# Reading an antibody interface with necrosis-inducing secreted protein 1

The target is necrosis-inducing secreted protein 1 from the fungus Colletotrichum higginsianum.

Target sequence: RIYGIAFPETVKAGDEVEAVITTENYIQAVQDIAIAFGIATEASAYPETLGNALGSFYLGPEESNTLENITETVTIPAGLAPGQYVVAAGLYSLYGASSSPTLSHYNVTVTVGNVTSETYVGSQR

The site combines strand residues Y3, A6, V20 and Y120, loops around N25 and N69, and the tail ending at R125. The binder is an antibody Fv.

Starting design: VH: EVQLVQSGAEVKKPGSSVKVSCKASGYIFTKYYIHWVRQAPGQGLEWIGEIDPKHRILKYNQKFKDRATLTVDKSTSTAYMELSSLRSEDTAVYYCARNSDEISPHVMAVWGQGTLVTVSS VL: DIQMTQSPSSVSASVGDRVTITCKASQSIDDYLAWYQQKPGKSPKLLIYKIPGLPSGVPSRFSDSGSGTDFTLTISSLQPEDFATYFCQQDDDDTWTFGGGTKVEIK

Computed backbone of the complex, before any changes:
């Protein structure tokens, strides 16, 4: 199952970056349907919103129940002022034999600066 | 075939730093997490942190986050753990470990031989 | 952090004995628990992790049970190679905490 996201600790506005979707083993089968990413200032990062859209991605059967992390490419908006931001993701999944609809929310704090870092920061559970 | 080979024992003074290496072989280095765990003499196991070598995704035990630094060198398939501001209670065997194909990324299936770090005045 | 309380800290036993080791989590971890074996002077070795449909390749005398907060490792008939220290580990929280260990000693 998916348990989090990871982004470069520092991102440059306008850069293409790989968003990492972190995966783990799980005792039930999961059908991961879609994930959407957004970015917001810390002041506007509300629990039930994603901020400005970065992209939305189908996952489907081929990208469900994997132990290998999943990557999706997003572009950081070119006009972002330097500072701290929250990157958030919304995940839609169907859990178990009953295909129980489940929404998950992940977030990570990143710094918008002069360079996209090689080091990533991951979300907490 | 899968191996994690660690650097040799170290003796350090309080206040200094140590950097332990862990050379991986027999698998694709970027496909698995590397964990670091320590064991003080006669004591249990304590998780320090983990790194995903592909994207350098870092996670630290809160106890160590201000003193531990995990890095990798992809070109040599080597992971490193640096611990700064050493104290006598940091005397321990330090292990690197890797997860398995079929197991959670948080479960340590393959272990290095351990590196004894002794901190004494 | 989830605290893992392991008991007993040591047990003296003979070859052929049944040995039971318990591990308690400070909050529910469902089934997300691993067991490790460590022989003197050696690195820990992953012993058991519950994954549906995938056996660990561990001798059949080792079994684990429990879910939620209370977990048990059982050695049904102790063999000479089983004298070691055993650790549990939870993998449900952001910090992968270990139990304090149980040393199984020859009587």
């Amino acid at each position: 199952r998916i348990y989090g996201i990871a982004f470069p600790e520092t991102v440059k506005a306008g850069d293409e970056v790989e968003a990492v979707i972190t995966t783990e083993n799980y005792i039930q089968a999961v059908q991961d349907i879609a994930i959407a990413f957004g970015i917001a200032t810390e002041a506007s990062a509300y629990p039930e919103t994603l901020g400005n859209a970065l992209g939305s991605f189908y996952l489907g059967p081929e990208e469900s129940n994997t132990l290998e992390n999943i990557t999706e490419t997003v572009t950081i908006p070119a006009g972002l002022a330097p500072g701290q931001y929250v990157v958030a993701a919304g995940l839609y999944s169907l859990y178990g034999a009953s295909s129980s609809p489940t929404l998950s929310h992940y977030n990570v704090t990143v710094t918008v600066g002069n360079v996209t870092s090689e080091t990533y920061v991951g979300s907490q559970r | 075939e899968v191996q994690l080979v660690q650097s040799g024992a170290e003796v350090k003074k309080p206040g200094s730093s140590v950097k332990v290496s862990c050379k991986a072989s027999g698998y694709i280095f970027t496909k698995y997490y590397i964990h670091w765990v320590r064991q003080a003499p006669g004591q249990g196991l304590e998780w320090i942190g983990e790194i995903d070598p592909k994207h350098r995704i870092l996670k630290y035990n809160q106890k160590f986050k201000d003193r531990a630094t995990l890095t990798v060198d992809k070109s040599t398939s080597t992971a490193y753990m640096e611990l700064s501001s050493l104290r006598s209670e940091d005397t321990a065997v330090y292990y690197c470990a890797r997860n398995s194909d079929e197991i959670s990324p948080h479960v340590m299936a393959v272990w290095g031989q351990g590196t004894l770090v002794t901190v004494s005045s | 952090d989830i605290q893992m309380t392991q008991s007993p800290s040591s047990v003296s036993a003979s070859v052929g004995d049944r040995v039971t080791i318990t591990c308690k989590a400070s909050q529910s971890i469902d089934d997300y628990l691993a067991w490790y074996q460590q022989k003197p002077g050696k690195s820990p070795k992953l012993l058991i992790y519950k994954i549906p449909g995938l056996p660990s390749g561990v001798p059949s005398r080792f079994s684990d049970s429990g879910s939620g907060t209370d977990f048990t490792l059982t050695i049904s008939s102790l063999q000479p190679e089983d004298f070691a220290t055993y650790f549990c580990q939870q993998d449900d929280d952001d910090t992968w905490t270990f139990g304090g260990g149980t040393k199984v000693e020859i009587k």

Binder residues are marked VH or VL, and unmarked residues belong to the target. Numbering is sequential along each chain. All structures and binding outcomes here come from computation, not experiment.

## Candidate 1

Problem: How does VH I103M/S104L/H106L compare with the start?

Solution: It ranks far worse. VH M103 and VH L104 settle against L67 and N25, but VH residue 106 leaves Y3 for R125, and VH H55 loses its hydrogen bond to E18. The added hydrophobic bulk may shift the fit.

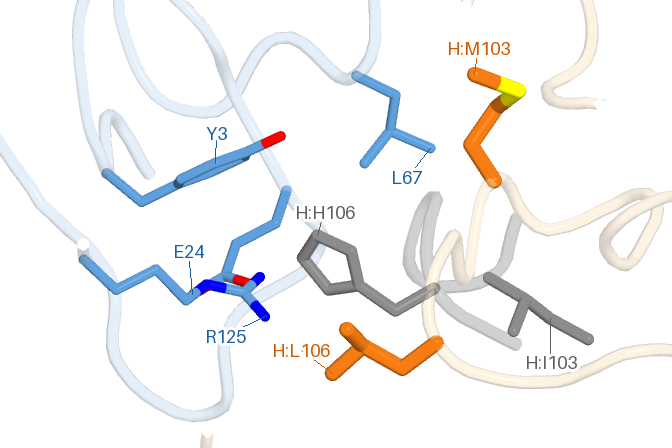
VH H106L/I103M near Y3, E24, L67 and R125, with old side chains gray, new ones orange and target residues blue. Dashes in these pictures mark polar contacts in a single prediction; the text goes by what most predictions agree on, which may be fewer bonds.

## Candidate 2

Problem: What does VH Y33S/R56Y do?

Solution: It scores far below the start and yields no reliable pose. Originally, VH Y33 hydrogen-bonds to N69 and VH R56 forms a salt bridge with E118. Serine's shorter reach and tyrosine's lack of charge could both contribute.

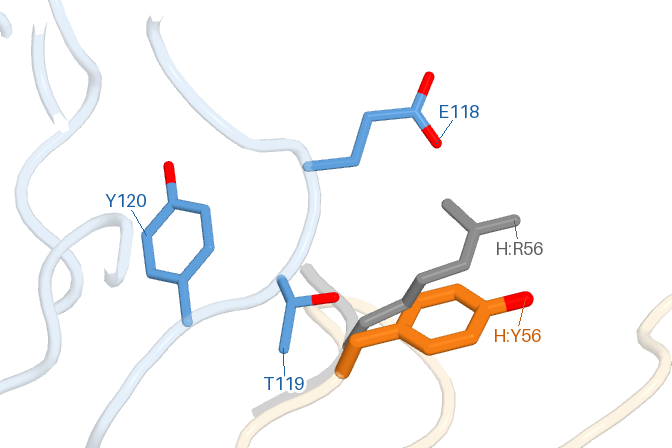
VH R56Y with E118, T119 and Y120.

## Candidate 3

Problem: Where does VH Y33S/H55K rank?

Solution: It ranks far lower, again without a dependable pose. The original VH H55 hydrogen-bonds to E18 and lies against V20 and Y120. Flexible lysine may replace that ring poorly, but VH Y33S, shared with candidate 2, is also suspect.

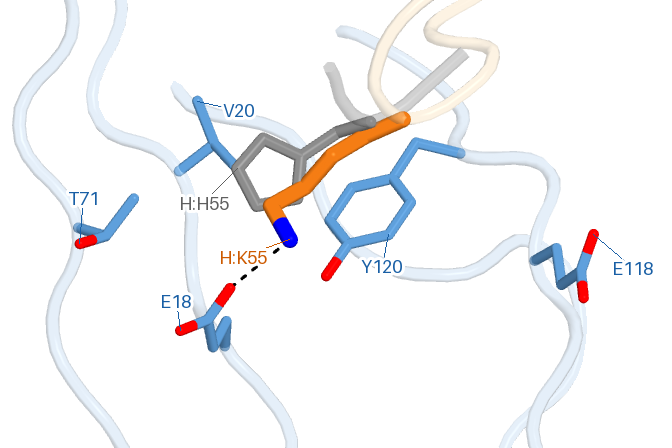
VH H55K with E18, V20 and Y120.

## Candidate 4

Problem: What follows from VH D52L with VL P52D?

Solution: The pair is predicted to be neutral. VH residue 52 only grazes N69 either way. VL D52 trades proline's packing against I27 for a hydrogen bond to N25, possibly an even exchange.

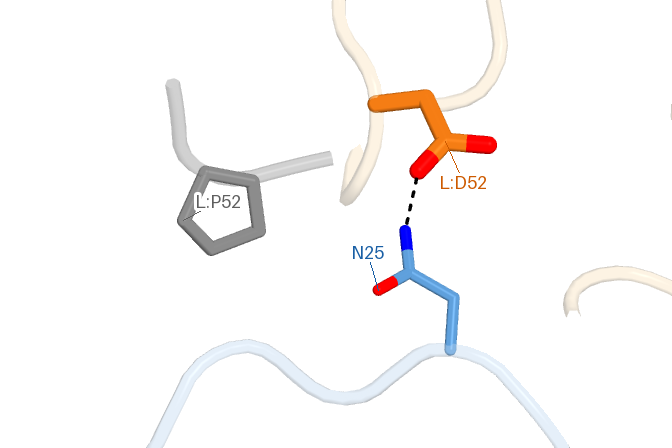
VL P52D near N25, with the old binder overlaid on the new pose.

## Candidate 5

Problem: How does VH Y32F with VL P52A fare?

Solution: It ranks about level with the start. Neither ring at VH position 32 steadily contacts the target. VL A52 gives up I27, but VL I51 picks up that contact, which may compensate.

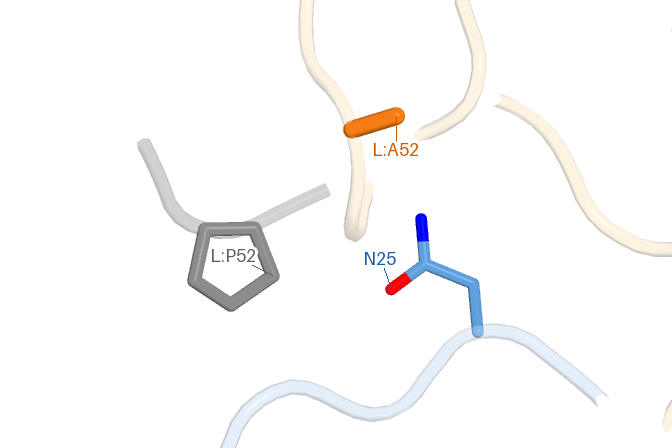
VL P52A near N25, with the old binder overlaid on the new pose.

## Candidate 6

Problem: What is the effect of VL D94Y?

Solution: The predicted effect is negative, so the start remains the running best. Aspartate rests against Q124 and R125 and hydrogen-bonds to the R125 backbone. Tyrosine retains only Q124, suggesting that the hold on R125 outweighs contacts gained elsewhere.

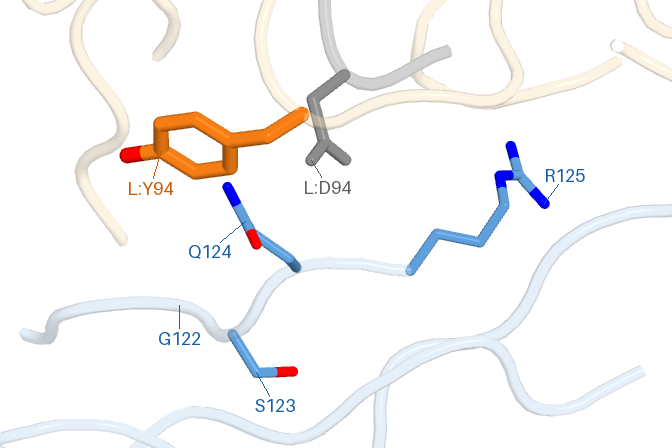
VL D94Y with G122, S123, Q124 and R125.

## Candidate 7

Problem: Where does VH H106F with VL P52F rank?

Solution: It ranks better and becomes the running best. VH F106 keeps histidine's contact with Y3 and adds R125, while VL F52 lies against N25 and Y26 instead of I27. Broader aromatic packing may help, though this candidate cannot separate the mutations.

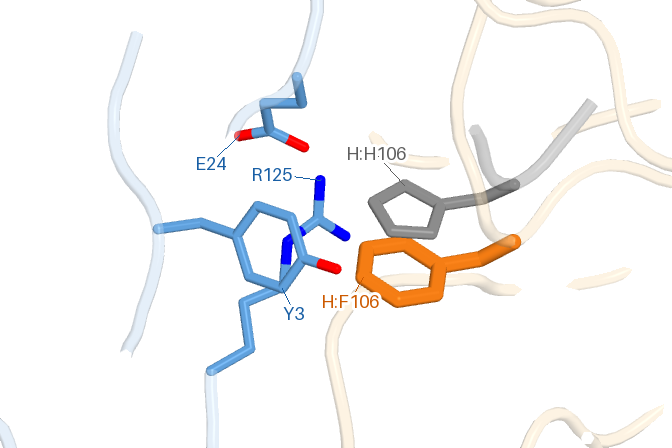
VH H106F with Y3, E24 and R125.

## Candidate 8

Problem: What happens on adding VH D52E/D101P and VL Y32R?

Solution: The combination scores above the running best and is carried forward. VL Y32 hydrogen-bonds to R1 and leans on R125, whereas arginine forms a salt bridge with E24, close to those two positive residues. Both mutated VH positions remain marginal contacts, and VH K31 gains a salt bridge with E68. The new charge pairs may outweigh the repulsion, but no mutation is isolated.

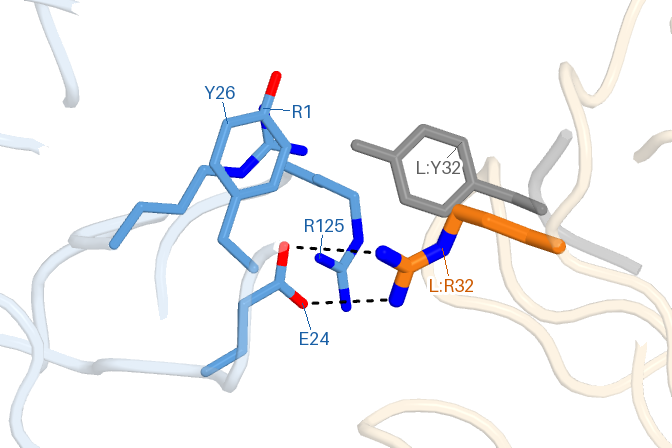
VL Y32R with R1, E24, Y26 and R125.

## Candidate 9

Problem: How does VL W96L affect the ranking?

Solution: It ranks higher and joins the running best. Tryptophan makes no consistent target contact, and leucine merely brushes R125. The benefit may be indirect, with a smaller side chain letting the loops settle: hydrogen bonds appear from VH Y33 to Y3, VH K59 to the S123 backbone, and the VH E102 backbone to N25.

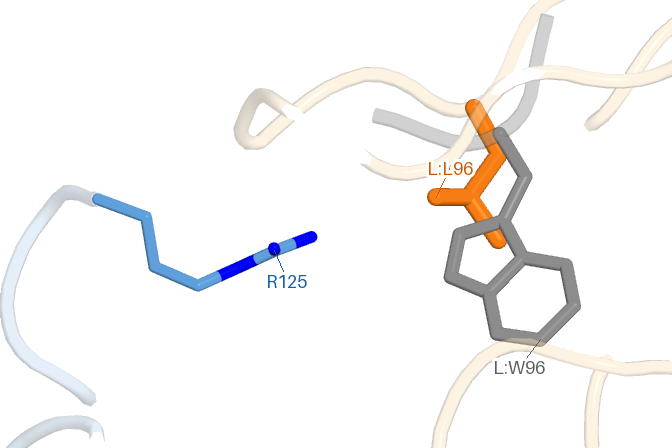
VL W96L with R125.

## Candidate 10

Problem: What does VH H55W do?

Solution: It is predicted to be neutral and is not kept. Tryptophan preserves packing against V20 and Y120 and extends it to E18 and T71, but lacks histidine's hydrogen bond to E18. Extra surface may offset that loss.

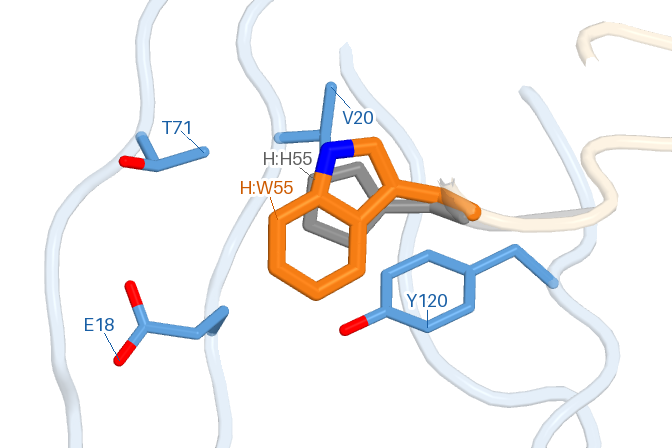
VH H55W with E18, V20, T71 and Y120.

## Candidate 11

Problem: How does the reversion VH F106H fare?

Solution: It scores about the same, so phenylalanine stays. Both rings contact Y3 and R125, and histidine adds a hydrogen bond to R125. This hints that VL P52F drives candidate 7's gain, although the surrounding sequence now differs.

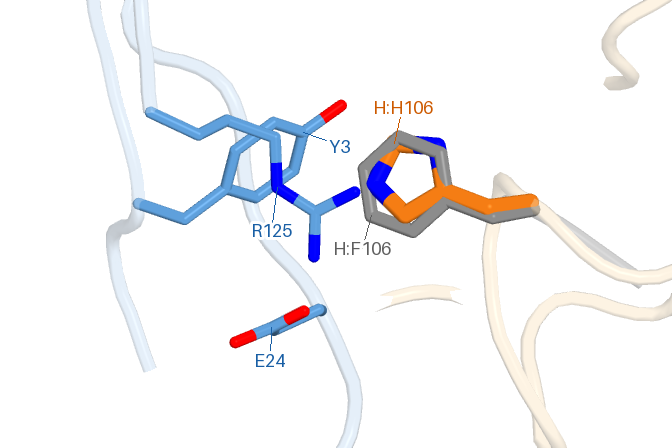
VH F106H with Y3, E24 and R125.

## Candidate 12

Problem: What follows from VH I57E/E102N with VL D91K?

Solution: The set is predicted to be strongly deleterious, and its pose is uncertain. In the running best, VH I57 nestles against A6, V20 and Y120, where burying a charge is probably costly. VH E102 and VL D91 use their backbones to bond to N25 and R125, respectively, and their mutations may also contribute.

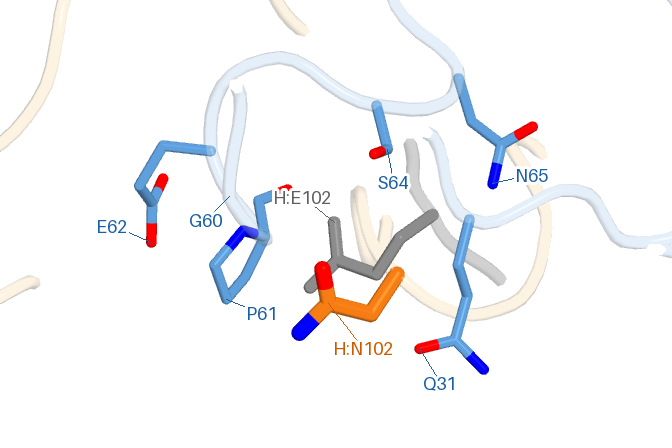
VH E102N with Q31, E62, S64 and N65, with the old binder overlaid on the new pose.

## Candidate 13

Problem: What is the effect of VL D92K?

Solution: The predicted effect is neutral, and the running best stands. Aspartate scarcely reaches R125, while lysine bonds to it through its own backbone. Neither side chain forms a target salt bridge, which may explain why charge reversal is tolerated.

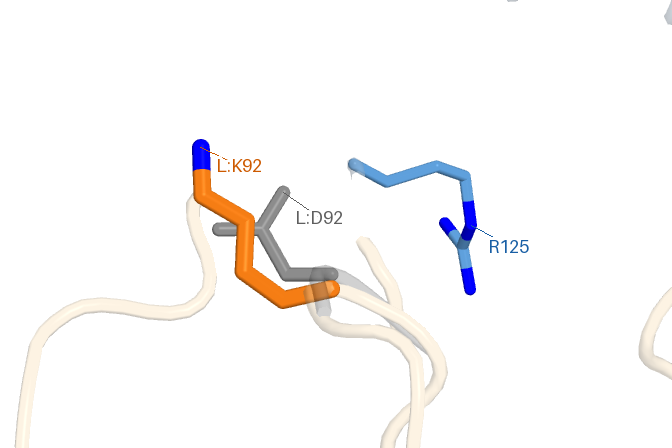
VL D92K with R125.

## Candidate 14

Problem: Where does VH Y33V/R56Y/P101T rank?

Solution: It ranks worse. VH V33 loses tyrosine's hydrogen bonds to Y3 and N69. VH Y56 keeps the backbone pairing with Y120 but forfeits the E118 salt bridge. VH residue 101 stays peripheral, so the lost polar contacts are the likelier cause.

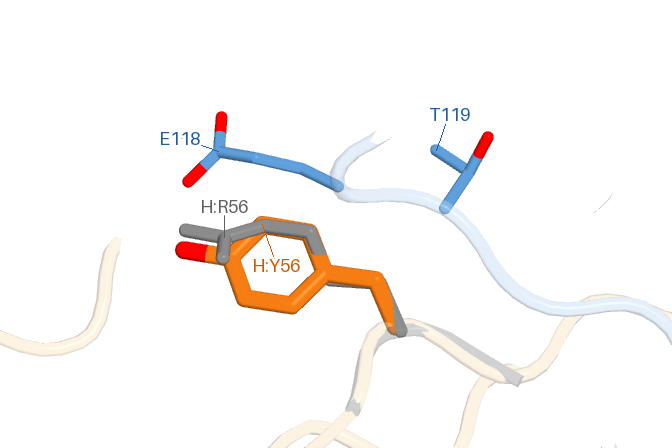
VH R56Y with E118 and T119.

## Candidate 15

Problem: How does VL P55A/D92Y compare?

Solution: It scores about level with the running best and is set aside. VL position 55 has no steady target contact before or after. VL Y92 gains the same backbone bond to R125 as lysine does, suggesting that this side chain matters little.

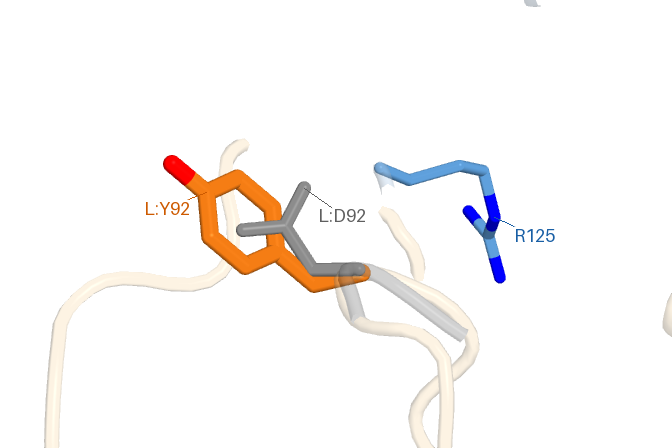
VL D92Y with R125.

## Candidate 16

Problem: What does VH P101G with VL D92K do?

Solution: The ranking is essentially unchanged, and neither mutation is kept. VH G101 skims L67, as proline does, and VL K92 here only brushes R125. Proline's rigidity appears dispensable.

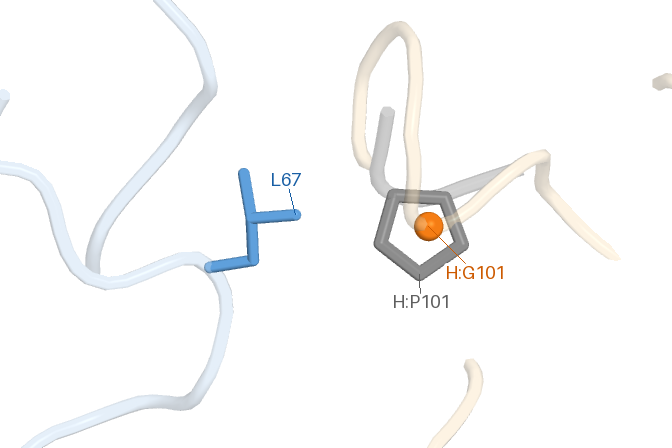
VH P101G with L67.

## What the target wants

The overall best is candidate 9, which ranks far better than the start and has a confidently predicted interface. It carries VH D52E/D101P/H106F and VL Y32R/P52F/W96L.

Final design: VH: EVQLVQSGAEVKKPGSSVKVSCKASGYIFTKYYIHWVRQAPGQGLEWIGEIEPKHRILKYNQKFKDRATLTVDKSTSTAYMELSSLRSEDTAVYYCARNSPEISPFVMAVWGQGTLVTVSS VL: DIQMTQSPSSVSASVGDRVTITCKASQSIDDRLAWYQQKPGKSPKLLIYKIFGLPSGVPSRFSDSGSGTDFTLTISSLQPEDFATYFCQQDDDDTLTFGGGTKVEIK

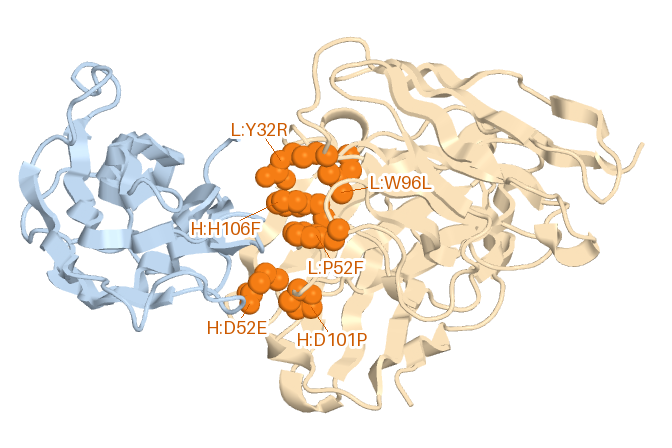
The final complex, with the target pale blue, the binder pale orange and side chains differing from the start as orange spheres.

The predictions favor a VH CDR2 that pairs with the Y120 backbone. It presents hydrophobic VH I57 to A6, V20 and Y120, positive VH R56 to E118, and histidine or tryptophan at VH position 55 to V20. Nearby, VH Y33 reaches Y3 and N69 with hydrogen bonds.

They also favor phenylalanine or histidine at VH position 106 against Y3 and R125, aromatic VL F52 along N25 to I27, VL R32 near E24, small polar VL D94 at the tail, and leucine over tryptophan at VL position 96. VL position 92 and VH position 101 appear permissive.

The predictions disfavor tyrosine at VL position 94. They also argue against shrinking VH Y33, removing the charge of VH R56, charging VH I57 or losing the ring at VH position 106, although those warnings rest on combined mutations.